Mutations in a minibinder against a DUF4279 domain-containing protein

A tyrosine, followed in the chain by a proline and a methionine, marked one part of the binding site on this bacterial DUF4279 domain-containing protein. The rest of the site consisted largely of strands and loops rich in histidines and acidic residues. All structures and binding effects described here were computed, not measured, and may be mistaken.

Target sequence: MPSETEYANTDFDLKSATPFDTLQRELDESCCVLHYTHGGDGHWHSIVESSHEDESDNRNAELDIAAILEAVNRLSPVAKAELHACYLREFNIGFHCWDTWAYIHTLPNAIVRAIADANCSIAVTLYPMRNPDGTPKE

Starting binder, 75 residues: MARYRALVYEDDGRYVLTVHEIGSKEPLIRIEVEESELETGIELLEALIRAFGLDPEGFPEIEAFREALRRLRER

This is the structural model for those sequences.
Amino acid sequence: MPSETEYANTDFDLKSATPFDTLQRELDESCCVLHYTHGGDGHWHSIVESSHEDESDNRNAELDIAAILEAVNRLSPVAKAELHACYLREFNIGFHCWDTWAYIHTLPNAIVRAIADANCSIAVTLYPMRNPDGTPKE
Amino acid sequence: MARYRALVYEDDGRYVLTVHEIGSKEPLIRIEVEESELETGIELLEALIRAFGLDPEGFPEIEAFREALRRLRER
């Protein structure tokens, strides 16, 4: 079992009151659209990840975000309009939080600027790998 | 070694539970259940994870989903 906090994955979360069929289809050309569904809230939901063709590569949050933003930059005008109509456009960076001291992950200025220019938000999900009594999981 | 993730979402009143290899569109495991069967669906997901030679403790998303379900039923 790893003893240090490690990167898990990054999801690009999309939510809209209206369908975004063109957007999800175009993103799926170079990324992985994990689902695109009509939820019980009456809204449309999707989660998108970057595509990994070589699982041995050292992927990180910055590379995953950049790959998705590249796909966003290539969107047609219709898909861009659908993206801007989403009320949630969010990069969710996940970490597995093992037993470690303080953990620092730095997003370079260029990535932060690119996310902001795309009018997207950033979230962080920390997955605790501890038992309820505070002991590490095996 | 390949990395995996679990995912739970709602699709037109049903709940879908999946396991994916990271970066892959096609789920290794897909279960669709009604809300009333969601706990059973989670147990089945964990059993299938084990059947594929994987450890459910490597999928912390499942615990997060159990907590969300617990909060829903307390309302």
């Amino acid at each position: 079992m790893p003893s240090e906090t490690e990167y898990a994955n990054t999801d690009f979360d999309l939510k809209s009151a209206t369908p975004f069929d063109t957007l999800q289809r175009e993103l799926d050309e170079s990324c992985c659209v994990l689902h695109y569904t009509h939820g019980g809230d009456g809204h449309w939901h999707s989660i998108v990840e970057s595509s990994h063709e070589d699982e041995s590569d050292n992927r990180n949050a910055e590379l995953d975000i950049a790959a998705i933003l590249e796909a966003v930059n290539r969107l047609s005008p219709v898909a861009k309009a659908e993206l801007h109509a989403c009320y949630l456009r969010e990069f969710n960076i996940g970490f597995h939080c093992w037993d470690t001291w303080a953990y620092i992950h730095t997003l370079p200025n260029a990535i932060v600027r690119a996310i902001a220019d795309a009018n997207c938000s950033i979230a962080v999900t920390l997955y605790p790998m501890r038992n309820p009594d505070g002991t590490p999981k095996e | 070694m390949a990395r995996y993730r679990a995912l739970v979402y709602e699709d037109d009143g049903r709940y879908v539970l999946t396991v994916h290899e990271i970066g892959s569109k096609e789920p290794l495991i897909r279960i669709e259940v009604e809300e009333s069967e969601l706990e059973t669906g989670i147990e089945l997901l964990e059993a299938l994870i084990r059947a594929f030679g994987l450890d459910p403790e490597g999928f912390p998303e499942i615990e997060a989903f159990r907590e969300a379900l617990r909060r829903l039923r307390e309302r």

In the starting model, the binder's first strand lay along target Leu34 to Gly40, and its second helix met target Tyr127. Each variant was made from, and compared with, the working design, meaning the best one up to that point. All mutations were in the binder.

(1) With S24R, the binder was expected to bind more tightly. Ser24, in a binder loop, had only grazed target Cys32 and Leu34, whereas arginine packed against target Glu53. The longer reach may have helped, although no salt bridge formed. S24R entered the working design.

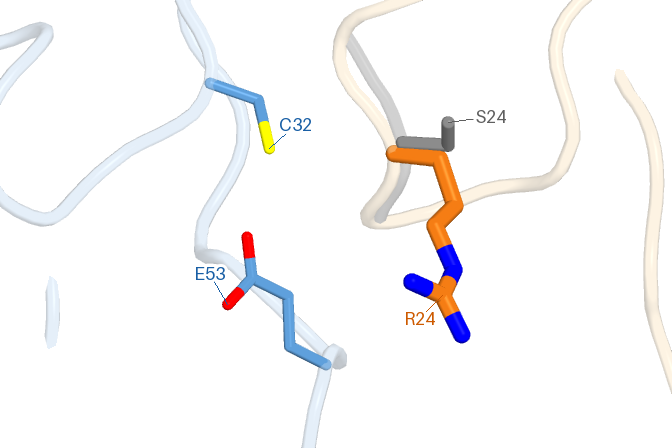
S24R near target Cys32 and Glu53, with the old side chain in gray, the new one in orange and target residues in blue. These views use one predicted model apiece and draw its polar contacts as dashes; the text goes by what most predictions agree on, which may be fewer bonds.

(2) Given L48N and A64I together, the binder was predicted to outperform the working design. Position 48, in the first helix, made no lasting target contact as either residue. In the second helix, Ile64 reached target Tyr127, which alanine had not, while binder Arg3 lost a hydrogen bond to the backbone of target Ala8. Nonpolar packing on the ring was a plausible benefit, but neither mutation was tested alone. Both were kept.

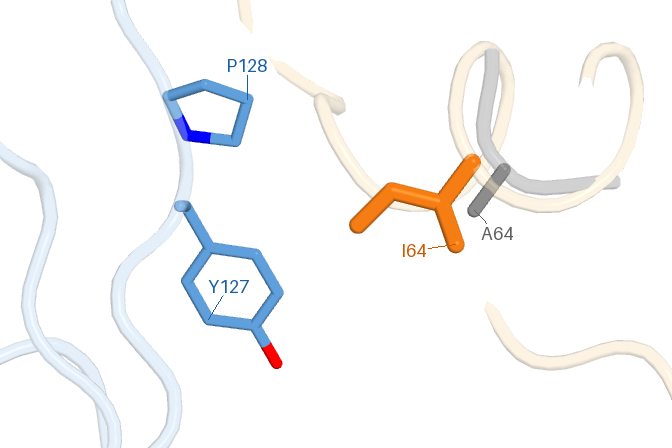
A64I beside target Tyr127 and Pro128.

(3) Our model suggested that E57R did not appreciably affect recognition of the target. In this binder loop, glutamate had brushed target Glu138, and arginine brushed target Pro132 instead. Such marginal contacts probably left little for a charge reversal to alter. Glu57 was retained.

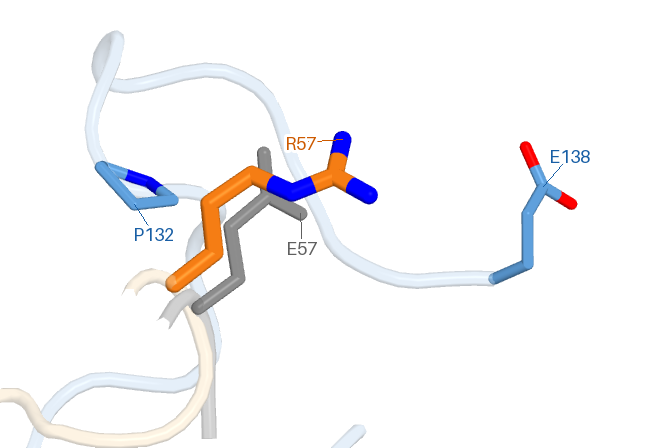
E57R with target Pro132 and Glu138.

(4) The pair R5K and D11E, both in the first strand, fell far short of the working design in predicted binding. Lys5 kept arginine's salt bridges to target Asp11 and Glu49, and binder Glu11 packed on target Thr37 as aspartate had. Binder Asp12 lost a hydrogen bond to target His38, which seemed too little to explain so large a drop. Neither mutation was kept.

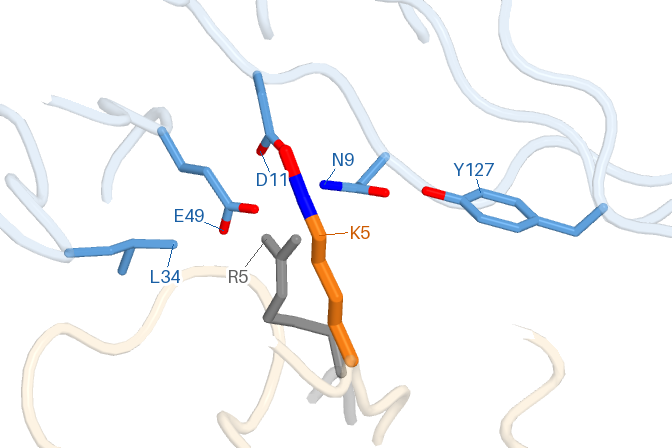
R5K among target Asn9, Asp11, Leu34, Glu49 and Tyr127.

(5) With K25M and E67D, the binder was expected to bind far less tightly. Lys25, in a loop, had formed a salt bridge and a backbone hydrogen bond with target Asp28, and had packed on that residue and target Cys32. Glu67, in the second helix, had no persistent contact. The variant could not be placed reliably on the target, so its contacts were unknown. Loss of the lysine's charge was the likelier cause, though it was not isolated. Both mutations were discarded.

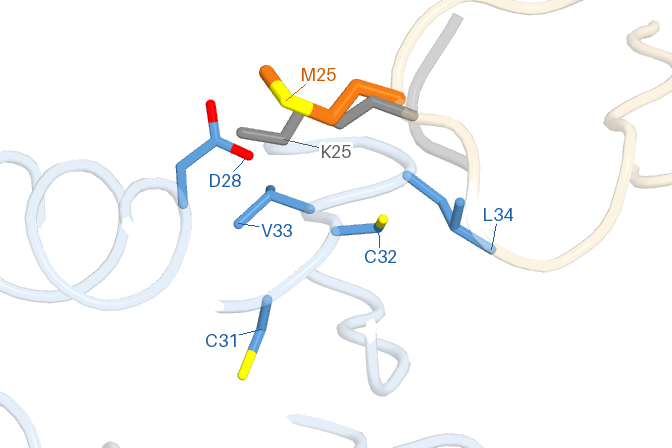
K25M with target Asp28 and Cys31 to Leu34.

(6) Once V8L was introduced, the binder surpassed the working design in predicted binding. Neither valine nor leucine at this first-strand position held a contact with the target. Elsewhere, binder Met1 came to rest on target Tyr7, His52 and Arg59, and binder Arg3 lost a hydrogen bond to the backbone of target Tyr7. Any benefit was presumably indirect, perhaps through the seating of the binder's N-terminus. V8L was carried forward.

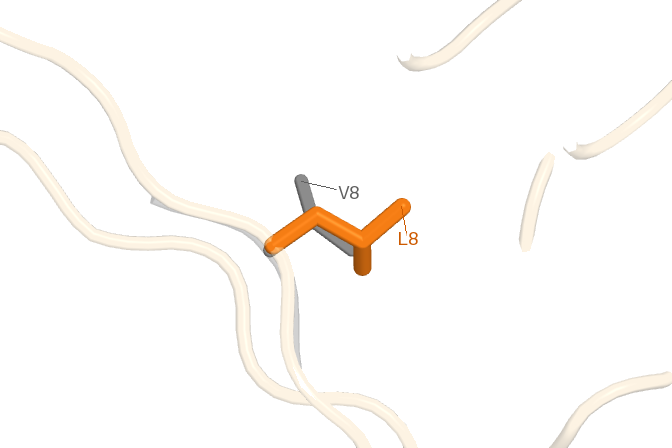
V8L, with no target residue near enough to be drawn.

(7) The model suggested that K25I severely hindered recognition of the target. The binder adopted a different pose, in which Ile25 lay against target Ala116 in place of lysine's partners, Asp28 and Cys32. An isoleucine side chain offers neither charge nor a hydrogen-bond donor, so the original placement may have depended on the pairing with Asp28. Lys25 stayed.

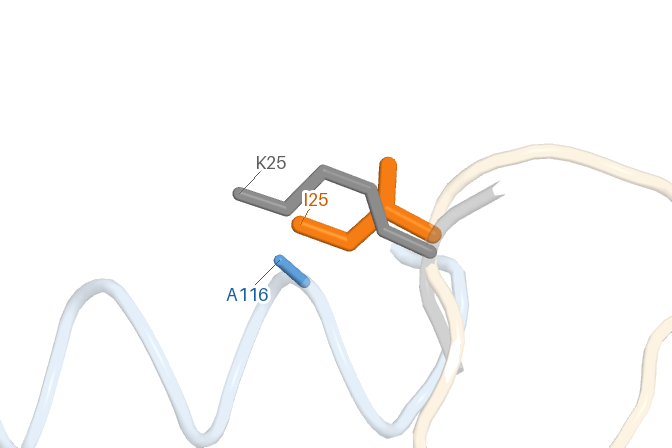
K25I near target Ala116, with the old binder laid onto the new pose.

(8) When K25R was assessed, its predicted binding resembled that of the working design. Arginine preserved all of lysine's contacts with target Asp28 and Cys32, and added a hydrogen bond to the backbone of target Cys31. A long, positively charged side chain thus appeared to be the requirement, and the extra bond brought no evident advantage. The mutation was not adopted.

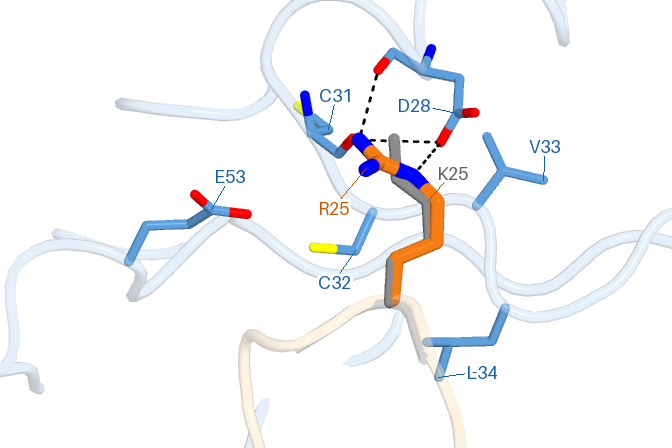
K25R with target Asp28, Cys31 to Leu34, and Glu53.

(9) With P60V, the binder was expected to bind less tightly. Pro60, in the second helix, had packed against target His96, Tyr127 and Met129, of which valine kept only Tyr127. The contacts of binder Met1 also disappeared. The compact proline ring probably fitted this patch better than a branched side chain, and it was retained.

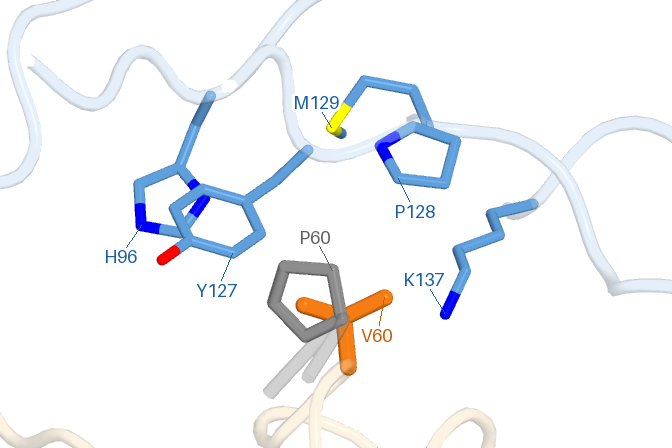
P60V among target His96, Tyr127, Pro128, Met129 and Lys137.

(10) R5G left the working design as the better predicted binder. Glycine removed the salt bridges to target Asp11 and Glu49, and Met1 again lost its contacts. Binder His20 gained a hydrogen bond to target Glu49, but this apparently could not replace a positive charge serving both carboxylates. Glycine may also have loosened the strand. Arg5 was kept.

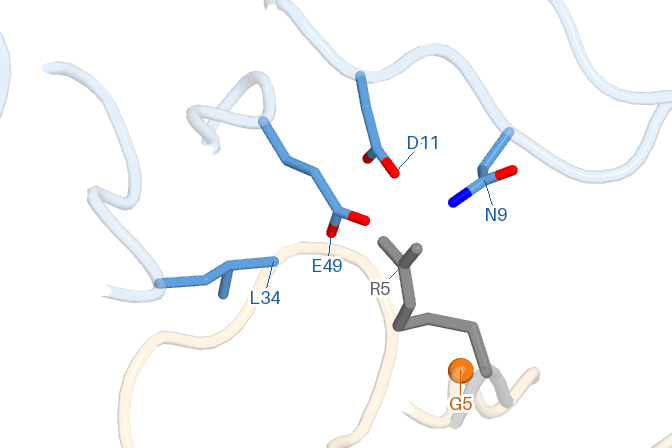
R5G with target Asn9, Asp11, Leu34 and Glu49.

(11) Modelling indicated that E10K hindered recognition of the target. Glu10, in the first strand, had hydrogen-bonded through its own backbone to target Thr37, and had also bonded to the backbone of target Gly40. Lysine merely packed on Gly40. A carboxylate can accept a hydrogen bond from a backbone amide and lysine cannot, which may account for the loss. E10K was set aside.

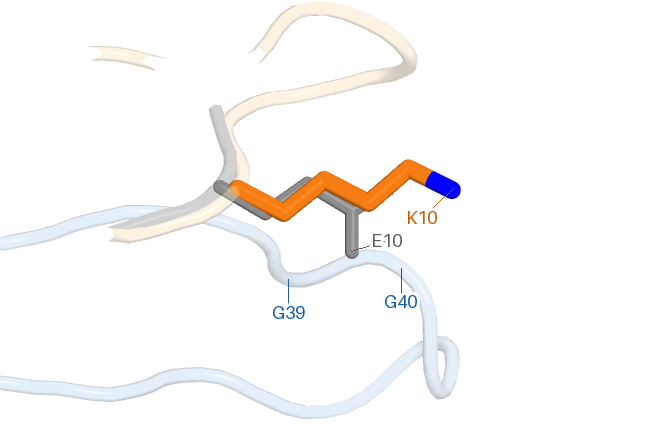
E10K beside target Gly39 and Gly40.

(12) On assessment, R24H performed like the working design in predicted binding. By this stage, binder Arg24 only skimmed target Cys32, Leu34, His52, Glu53 and Glu55, while histidine packed on Glu53. The earlier gain over serine therefore seemed not to require a full positive charge. Arg24 remained.

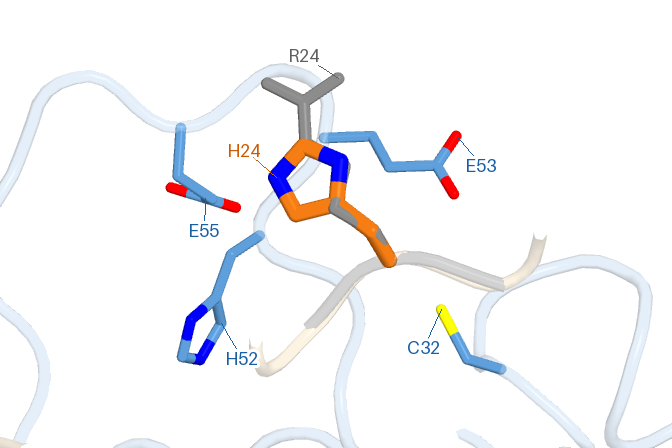
R24H with target Cys32, His52, Glu53 and Glu55.

(13) With D11E and P60A, the binder was expected to bind less tightly. Binder position 11 still packed on target Thr37. Alanine, like valine before it, kept target Tyr127 but gave up His96 and Met129, and the Met1 contacts were lost. This resemblance pointed to the missing proline, although the pair alone could not establish it. Neither mutation was kept.

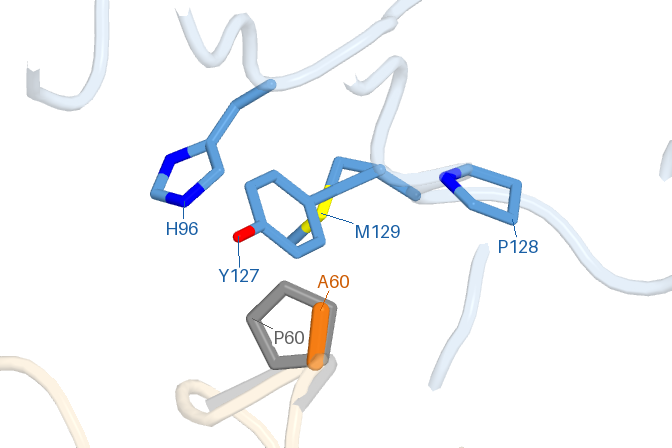
P60A with target His96, Tyr127, Pro128 and Met129.

(14) Made alone, D11E was predicted to match the working design. Packing on target Thr37 persisted, and binder Glu57 gained a contact with target Glu138. Binder Glu10 lost its hydrogen bond to target Gly40, and binder Asp12 its bonds to target His38, so these bonds appeared dispensable here. The result shifted suspicion to P60A in variant 13 and R5K in variant 4, though combined effects remained possible. D11E was not adopted.

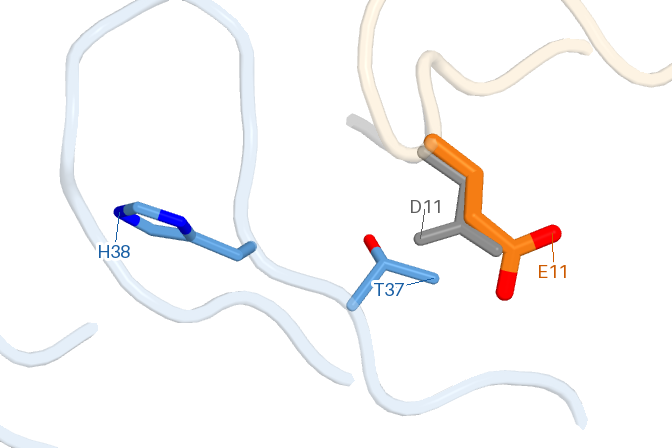
D11E beside target Thr37 and His38.

(15) The model suggested that L7D greatly hindered recognition of the target. Leu7, in the first strand, had packed on target Leu34, whereas aspartate made only glancing contact with target Ile47. Binder Arg5 gained packing on target Glu49, and the Met1 contacts vanished. Replacing a hydrophobic contact with a charge that is hard to bury was the probable cost. Leu7 was retained.

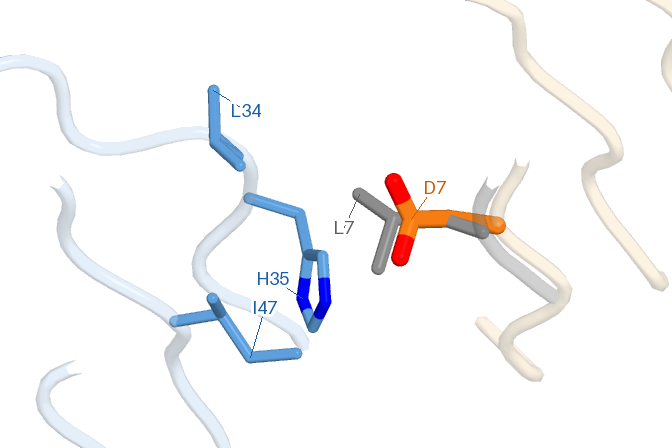
L7D with target Leu34, His35 and Ile47.

(16) Evaluated next, E61P fell well below the working design in predicted binding, by a large margin. Both residues packed on target Tyr127, so the local contact did not explain the result. Binder Arg3 regained its hydrogen bond to the backbone of target Tyr7, while Met1 lost its contacts. A second proline directly after Pro60 may have distorted the helix. Glu61 stayed.

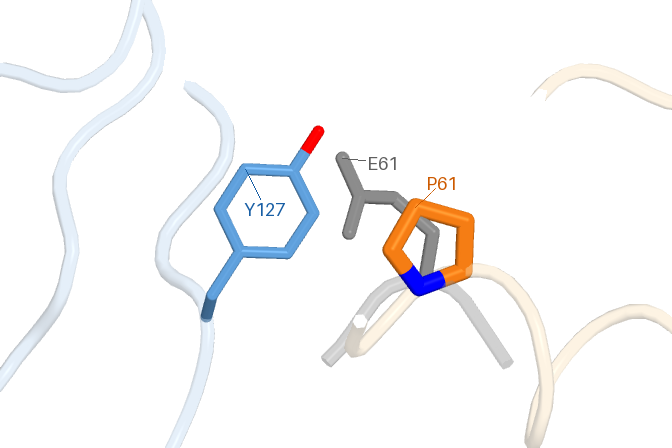
E61P against target Tyr127.

(17) With I64L, the binder was expected to bind about as tightly. Leucine only grazed target Tyr127, on which isoleucine had packed. Close packing from this position was apparently not essential, which left the source of the gain in variant 2 uncertain. Ile64 was kept.

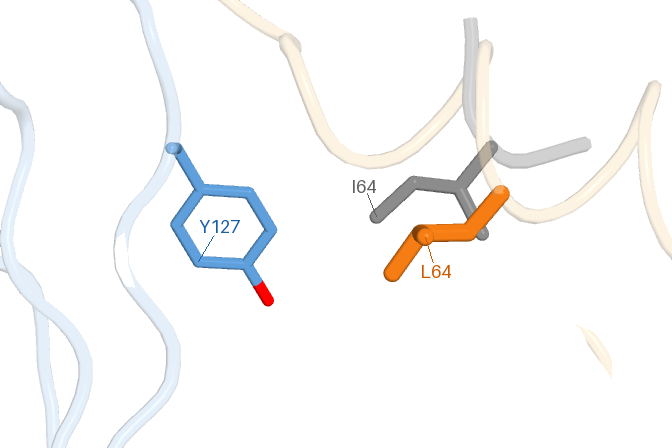
I64L beside target Tyr127.

(18) After Y9D, the working design remained the stronger binder by prediction. Aspartate, in the first strand, retained tyrosine's packing on target His35 and Thr37 and added hydrogen bonds to target His35 and His45. Binder Arg3, Asp11 and Asp12 also gained contacts, while Met1 lost its own. The broad aromatic surface may have been worth more than the new polar bonds, which carry a desolvation cost. Y9D was dropped.

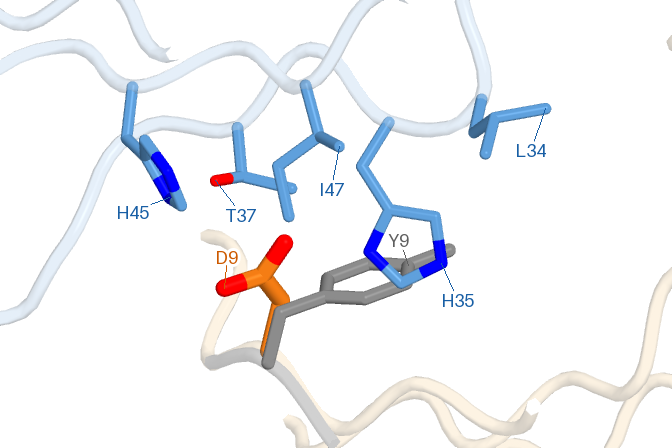
Y9D among target Leu34, His35, Thr37, His45 and Ile47.

(19) Our model suggested that L7Y combined with R24Y severely hindered recognition of the target. Binder Tyr7 kept leucine's contact with target Leu34, added packing on target Asp11 and Ile47, and hydrogen-bonded to target Asp11 and Glu49. Binder Tyr24 packed on target His52 and Glu53, which arginine had only skimmed. Binder Arg5 gained contacts with target Asn9 and Tyr127, and Met1 lost its own. The added contacts did not explain the decline. The larger ring at position 7 may have crowded the carboxylates paired with Arg5, but neither mutation was isolated. Both were discarded.

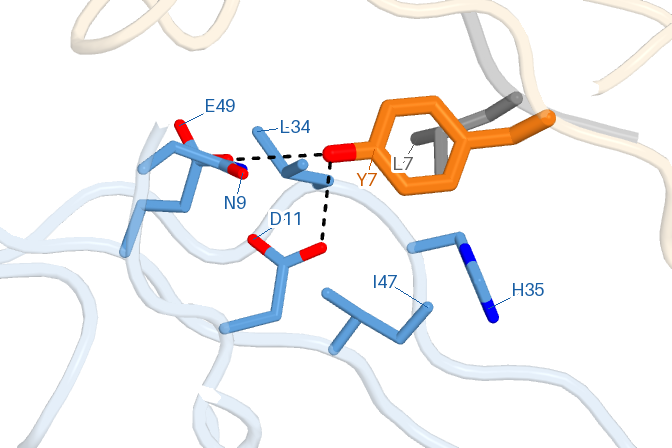
L7Y among target Asn9, Asp11, Leu34, His35, Ile47 and Glu49.

The best design overall was variant 6, carrying V8L, S24R, L48N and A64I. It was predicted to bind far better than the starting design, and its interface was modelled with confidence.

Final binder: MARYRALLYEDDGRYVLTVHEIGRKEPLIRIEVEESELETGIELLEANIRAFGLDPEGFPEIEIFREALRRLRER

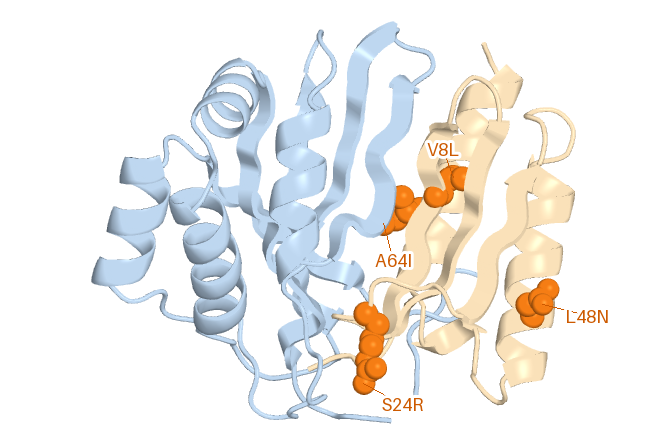
The final complex, with the target in pale blue, the binder in pale orange and the side chains that differ from the start as orange spheres.

For this target, the predictions favored positive charges at two acidic sites: binder Arg5 against target Asp11 and Glu49, and lysine or arginine at binder position 25 against target Asp28. Along the binder's first strand, they favored nonpolar Leu7 on target Leu34, aromatic Tyr9 on target His35 and Thr37, and Glu10 toward target Gly40. Around target Tyr127, they favored binder Pro60, which also reached target His96 and Met129, followed by Glu61, with isoleucine or leucine at position 64.

Arginine or histidine served at binder position 24, and positions 11 and 57 tolerated the substitutions tried. Leu8 was preferred without touching the target, possibly by settling binder Met1, whose contacts vanished in many of the weaker variants. The predictions disfavored removing the charge at binder position 5 or 25, placing aspartate at 7 or 9, reversing the charge at 10, replacing Pro60 and introducing proline at 61. Additional hydrogen bonds were not, in themselves, a reliable sign of better predicted binding.